# Nanobody variants against a Flavobacteriaceae STAS/SEC14 domain-containing protein

An arginine with two glutamates nearby marks the site on this target, a STAS/SEC14 domain-containing protein from Flavobacteriaceae. It lies in a helical stretch beside a strand rich in phenylalanine.

Target sequence: MVQKINTDFCELHLYTKYAILKVFENVFYDVEKATIVQRKFQDFFENKPFVLISDRNIKHEVDFKLYKSNTLQNIEGLAIVSANPEERERAVLEQPHFSKSFAFFEKLGDAQNWAEAFFR

Starting nanobody: QVQLQESGGGLVQAGGSLRLSCTTSGFTSGIDIVSWFRQAPGEEREFVGRIELSGGSTRYADSVKGRFTISRDNAKNTFYLQMNSLKTEDTAVYYCIALDSRTGLFYWGQGTQVTVSS

This is the structural model for those sequences.
Amino acid sequence: MVQKINTDFCELHLYTKYAILKVFENVFYDVEKATIVQRKFQDFFENKPFVLISDRNIKHEVDFKLYKSNTLQNIEGLAIVSANPEERERAVLEQPHFSKSFAFFEKLGDAQNWAEAFFR
Amino acid sequence: QVQLQESGGGLVQAGGSLRLSCTTSGFTSGIDIVSWFRQAPGEEREFVGRIELSGGSTRYADSVKGRFTISRDNAKNTFYLQMNSLKTEDTAVYYCIALDSRTGLFYWGQGTQVTVSS
Repeated sequence: MVQKINTDFCELHLYTKYAILKVFENVFYDVEKATIVQRKFQDFFENKPFVLISDRNIKHEVDFKLYKSNTLQNIEGLAIVSANPEERERAVLEQPHFSKSFAFFEKLGDAQNWAEAFFR
Repeated sequence: QVQLQESGGGLVQAGGSLRLSCTTSGFTSGIDIVSWFRQAPGEEREFVGRIELSGGSTRYADSVKGRFTISRDNAKNTFYLQMNSLKTEDTAVYYCIALDSRTGLFYWGQGTQVTVSS
């Protein structure tokens, strides 16, 4: 891990070519919050492509309007991580809204392996 | 590469029955769950039901529980959605989806239209 950033609503773990987003319990992750996070990504990754891992093992909500917003710039792959089957069914519904590579994993380590191999 | 193809949609009267098919092909060894989703006109896509391939466990949305049944053929390359006691509210495009848990990838079929008339 190269850097860790904390905000009022999430933890960001930044690696050379990917990031892990850990939203806090019961937060509504909306376009406003995603805009704040995007600026953190722009400062760290600049205009370079990267992978985002959304770790959803801590229960929160995600506003699907963020897929129509300008908050996913330079993200070439998106992985959702949860051990909860209901989050898997939600990820099925999200996948058509993300036009690039999209994956679902139950374990964070499997998502990290996917992200590390993504640009090779 | 996994490919999915739905078939068996059509027009049916309320109270009737219809069986949808989802045929899988390609490298299917990593597929561990097959799900059915539907999308009515002007609505978001919604979960209908799923089958877990190890052990055959199924789960259904409350709106279809007791009326819809998912099964798999003996050749293990086709999945069925048996829809009984159909209602006009069941009118939608129906999709089958496979998850390969090794790669994290979802595979969608093209969808098949079901129209239930009163």

All structures and changes in binding described here are computed, and none is measured. Residues are numbered sequentially along each chain, not by an antibody scheme.

The arginine is target Arg88. Its helical stretch also carries Glu86, Glu89, Ala91, Val92 and Gln95, while the strand presents Phe102 to Phe105. Each variant makes one swap in the incumbent, the best binder so far, and is compared with it.

Variant 1. T103M scores far below the incumbent. Binder Thr103, in CDR3, only grazes target Ala103, Phe105 and Trp114, yet with methionine the nanobody cannot be placed reliably. The longer side chain may not fit, though such light contacts do not establish a cause.

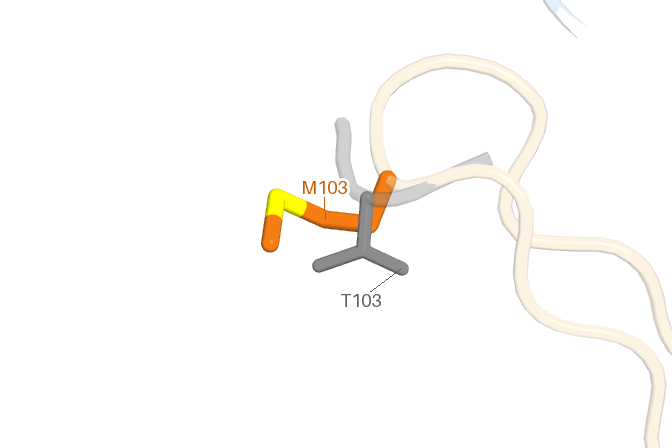
Close-up of T103M, with the old side chain gray and the new one orange; target residues, blue in these views, are too distant to be drawn here. The close-ups each come from a single predicted structure, whose polar contacts are dashed; the text follows the consensus of the predictions, so the two can differ.

Variant 2. The predicted effect of L105Q is positive, and this variant becomes the incumbent. Leucine and glutamine at this CDR3 position both just brush target Phe102, so the contacts do not explain the gain. A polar amide may be more comfortable where so little packing is available.

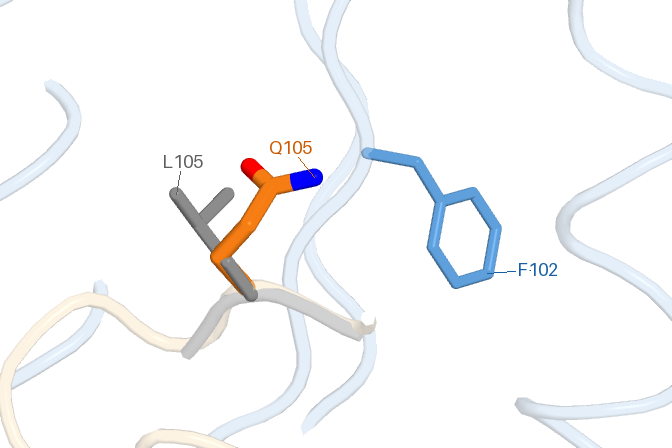
L105Q beside target Phe102.

Variant 3. G104M is predicted to be severely damaging. Binder Gly104, in CDR3, forms a backbone-to-backbone hydrogen bond with target Phe104, whereas the methionine variant has no dependable binding position. Two backbones this close may leave little room for a side chain.

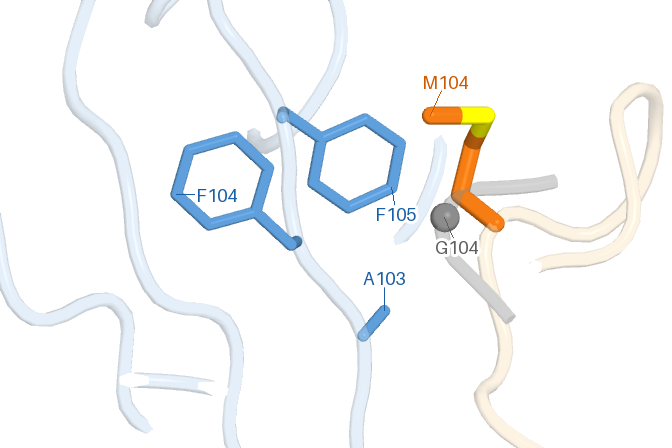
G104M with target Ala103, Phe104 and Phe105.

Variant 4. L99F scores far above the incumbent and is carried forward. Binder Leu99, in CDR3, rests against target Arg88 alone. Phenylalanine keeps that contact and reaches target Phe104, while binder Phe106 now meets the arginine too. A flat ring probably suits both the planar guanidinium group and the aromatic strand residue.

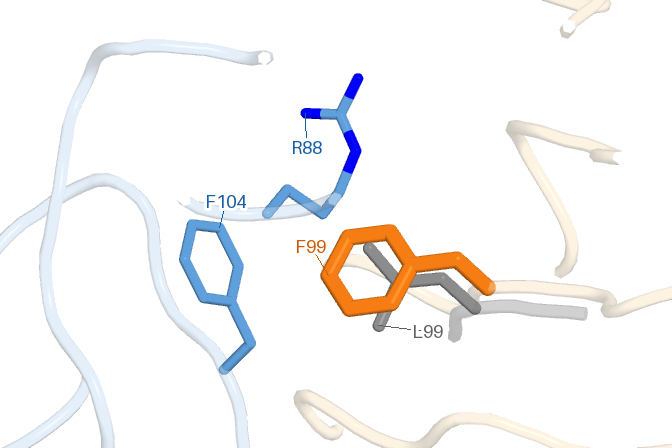
L99F with target Arg88 and Phe104.

Variant 5. D32E is predicted to be tolerated, with no real change, so the incumbent stays. Neither acid at this CDR1 position holds a steady contact with the target, which is consistent with one extra methylene making little difference.

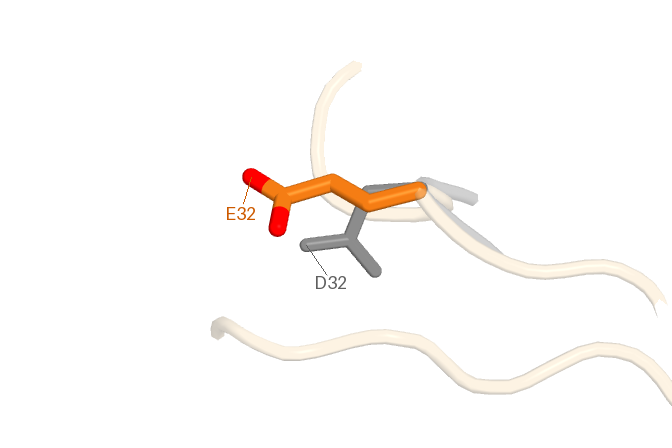
D32E, with no target residue near enough to draw.

Variant 6. R50K has a negative predicted effect. Binder Arg50, in CDR2, forms a salt bridge with target Glu89 while lying near the like charge of target Arg88. Lysine avoids that neighbour but merely lies against the glutamate. Binder Phe37 also loses target Glu89, and binder Arg59 loses its bridge to target Glu86. A new contact between binder Arg45 and target Pro96 apparently does not compensate.

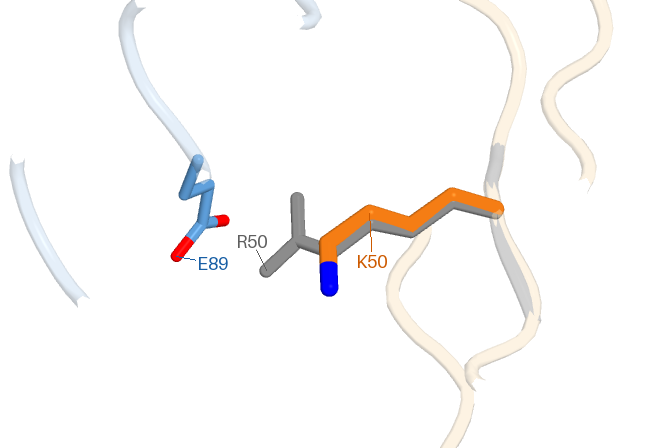
R50K with target Glu89, the old binder laid onto the new pose.

Variant 7. F106L scores below the incumbent. Binder Phe106, in CDR3, spans helix and strand, touching target Arg88, Ala91, Val92, Phe102 and Phe104. Of these, leucine keeps only Val92 and Phe102, though it adds packing and a backbone hydrogen bond with target Gln95. The ring's broad coverage seems to be worth more.

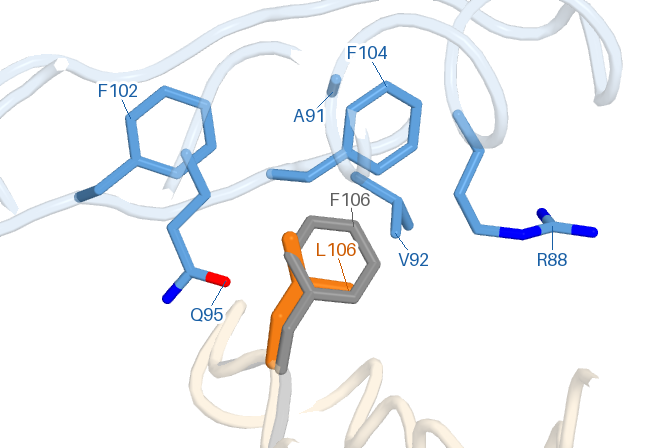
F106L among target Arg88, Ala91, Val92, Gln95, Phe102 and Phe104.

Variant 8. The predicted effect of F106N is strongly negative. With the binder's ring gone from between helix and strand, no convincing complex emerges. A small polar amide is probably a poor match for this largely hydrophobic patch.

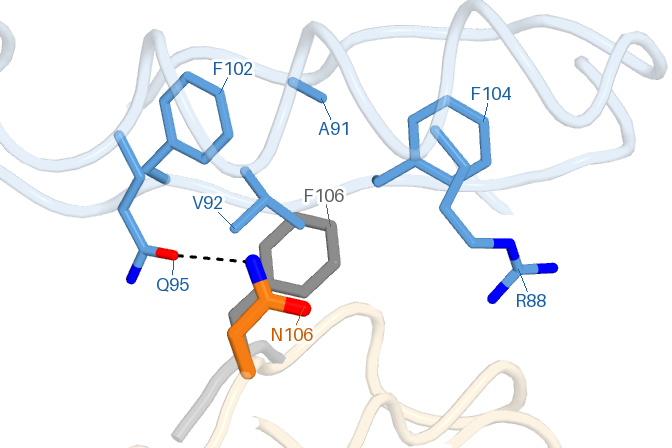
F106N with target residues including Ala91, Val92, Phe102 and Phe104.

Variant 9. F99P is predicted to be highly damaging. Proline still touches target Arg88 but lacks the ring's contact with target Phe104, and it may also distort CDR3. A hydrogen bond appears between binder Glu44 and target His97 without rescuing the variant.

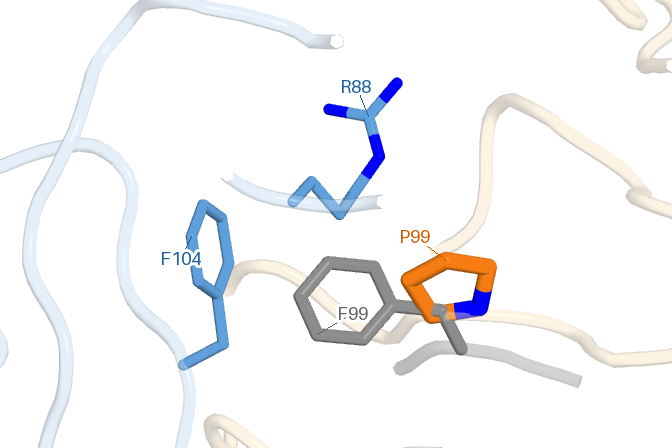
F99P with target Arg88 and Phe104.

Variant 10. G104W scores far below the incumbent. Where glycine bonds to the backbone of target Phe104, tryptophan leaves the nanobody's placement uncertain. As with methionine, crowding against the strand is a plausible cause.

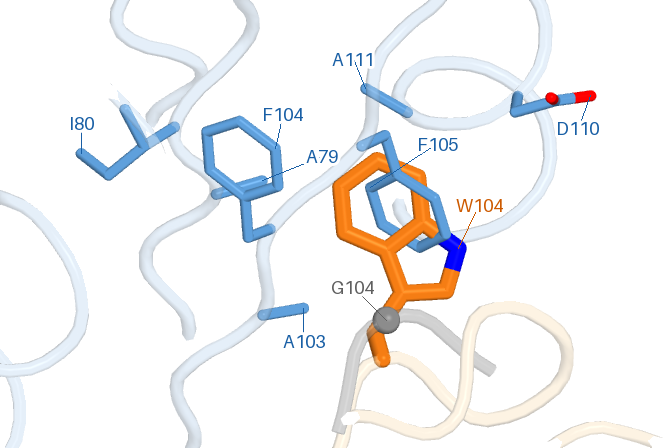
G104W laid onto the earlier design's pose, with target residues including Ala103, Phe104 and Phe105.

Variant 11. F106A has a large negative predicted effect. The model gives no trustworthy arrangement of the two proteins, presumably because a methyl group cannot cover the target surface that the ring spans, from Arg88 and Val92 across to the strand.

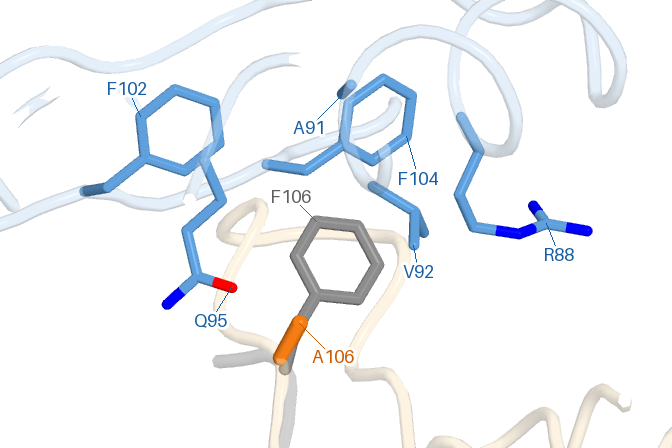
F106A laid onto the earlier design's pose, with target residues including Arg88, Val92, Phe102 and Phe104.

Variant 12. G104F is predicted to be very damaging. The binder's new phenylalanine keeps the backbone hydrogen bond to target Phe104 and adds packing against target Phe105, so the contacts alone do not account for the drop. The loop may depend on glycine's small size or unusual backbone freedom.

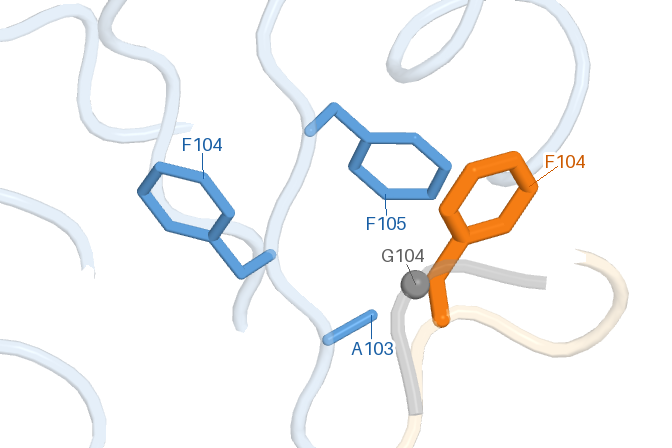
G104F with target Ala103, Phe104 and Phe105.

Variant 13. G104P scores far below the incumbent. Proline lies against target Ala103 and Phe105, but the backbone bond to target Phe104 disappears, as does a hydrogen bond that binder Gln105 makes in the incumbent to the backbone of target Phe102. Being rigid and lacking an amide hydrogen, proline probably pairs poorly with the strand.

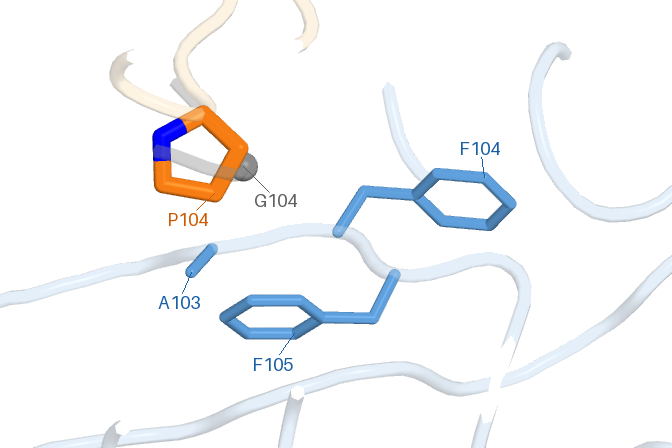
G104P with target Ala103, Phe104 and Phe105.

Variant 14. For F106V, the predicted effect is sharply negative. Of the ring's partners, valine retains only target Val92. Hydrophobicity seems insufficient when the side chain is too short to reach the strand.

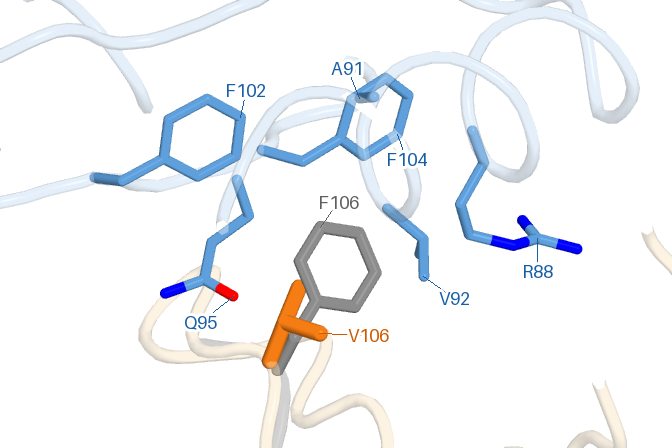
F106V with target residues including Arg88, Val92, Phe102 and Phe104.

Variant 15. F106M is predicted to be damaging. Methionine keeps target Ala91, Val92, Phe102 and Phe104 and gains Gln95, but loses Arg88. Like leucine, it costs less than the smaller replacements, suggesting that nonpolar bulk does part of the ring's job.

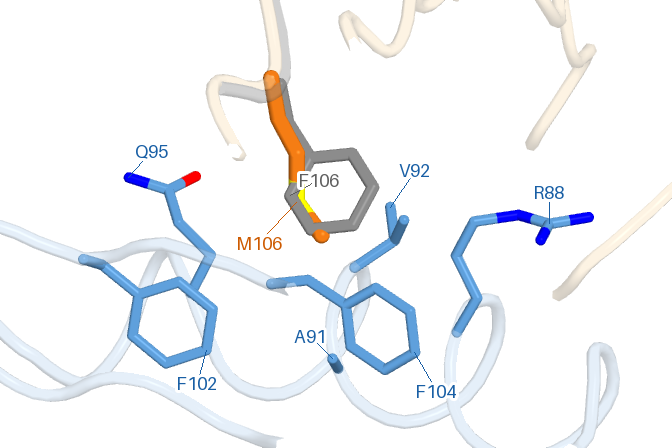
F106M among target Arg88, Ala91, Val92, Gln95, Phe102 and Phe104.

Variant 16. F99M scores far below the incumbent. Methionine only skims target Arg88 and Phe104, and the nanobody shifts. Binder Asp32 gains a salt bridge to target Arg88, and binder Ile33 and Phe37 reach target Val92 and Pro96 respectively, but binder Phe37 and Phe47 lose target Glu89. The rigid ring may help fix the binder's orientation.

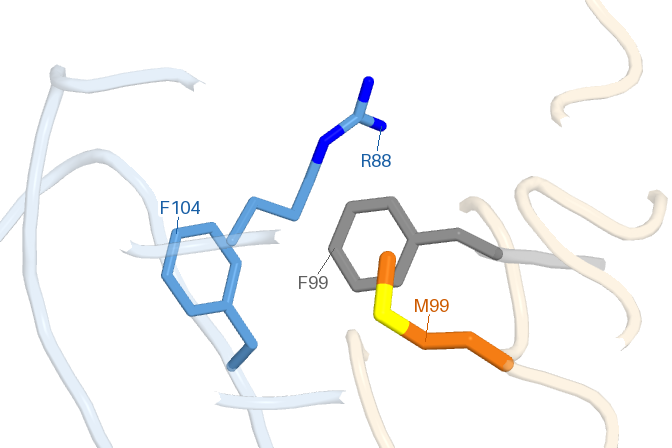
F99M with target Arg88 and Phe104.

Variant 17. I33E is predicted to be advantageous and joins the incumbent. Binder Ile33, in CDR1, simply leans on target Arg88, whereas glutamate forms a salt bridge with it. Matching the charge is the likely benefit, particularly with the binder's positive Arg50 close to that arginine.

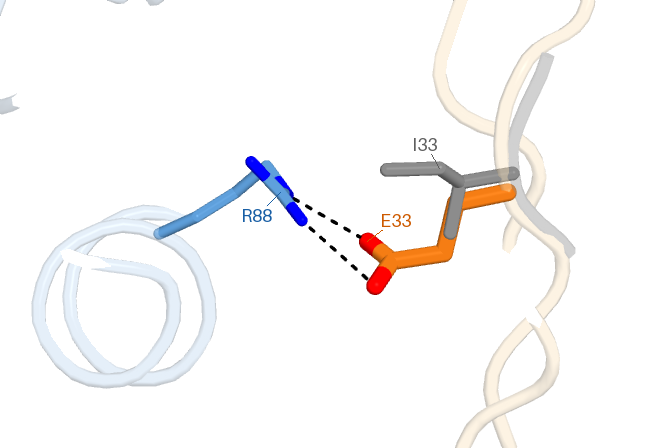
I33E beside target Arg88.

Variant 18. R59T scores about level with the incumbent and is not kept. Binder Arg59, in CDR2, forms salt bridges with target Glu86 and Glu89, while threonine makes no lasting contact. The contacts do not explain why this is tolerated, although salt bridges exposed to water often contribute little.

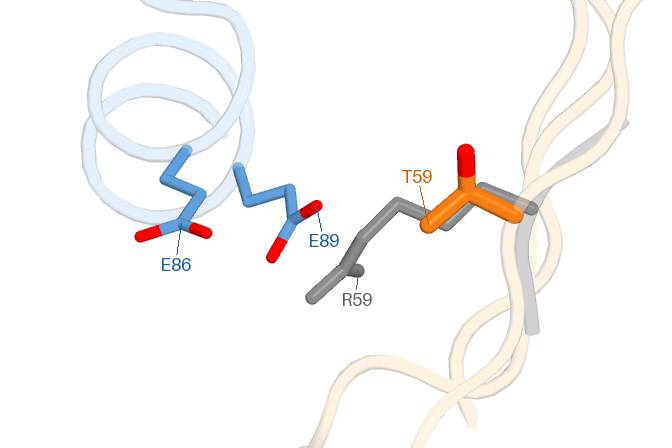
R59T with target Glu86 and Glu89.

Variant 19. The predicted effect of S101G is neutral, and the incumbent stands. Serine and glycine at this CDR3 position both make only glancing contact with target Phe105, so the hydroxyl appears dispensable.

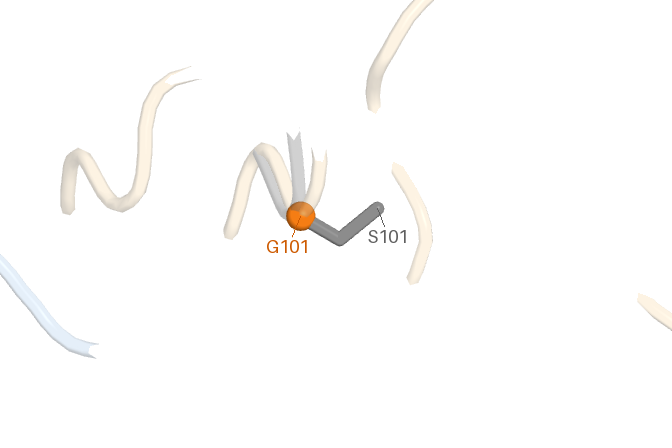
S101G, with no target residue close enough to be shown.

The best design carries I33E+L99F+Q at position 105, that is, I33E+L99F+L105Q. It scores far above the starting nanobody, and its interface is predicted with confidence.

Final sequence: QVQLQESGGGLVQAGGSLRLSCTTSGFTSGIDEVSWFRQAPGEEREFVGRIELSGGSTRYADSVKGRFTISRDNAKNTFYLQMNSLKTEDTAVYYCIAFDSRTGQFYWGQGTQVTVSS

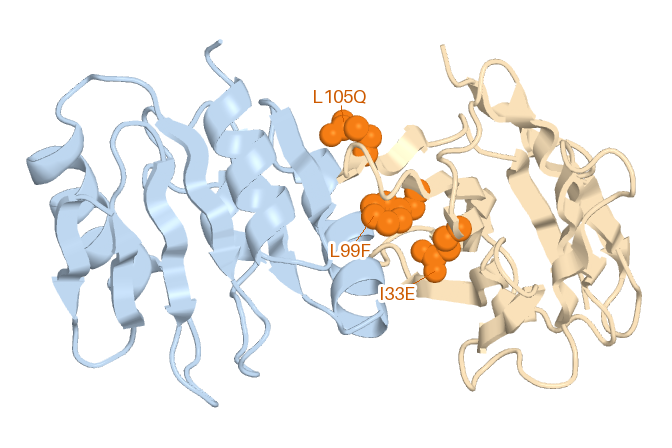
The whole final complex, with the target pale blue, the binder pale orange and the side chains that differ from the start as orange spheres.

The predictions favor a binder that meets target Arg88 with both rings and acids. Binder Phe99 and Phe106 each link that arginine to the strand, and every replacement tried at either position scores lower. Binder Glu33 supplies a salt bridge to it, as does the untested Glu52. At binder position 50, arginine is preferred to lysine opposite target Glu89.

Along the strand, the predictions favor glycine at binder position 104 for backbone pairing, threonine over methionine at 103, and glutamine over leucine at 105, where the final model shows a hydrogen bond to the backbone of target Phe102. Binder Phe37, Ile97 and Trp108 cover target Val92, though no swap tests them, and binder positions 32, 59 and 101 each tolerate the one swap tried. The changes to avoid most, on these predictions, are bulk or proline in place of binder Gly104, loss of the ring at 99, and a small or polar side chain at 106.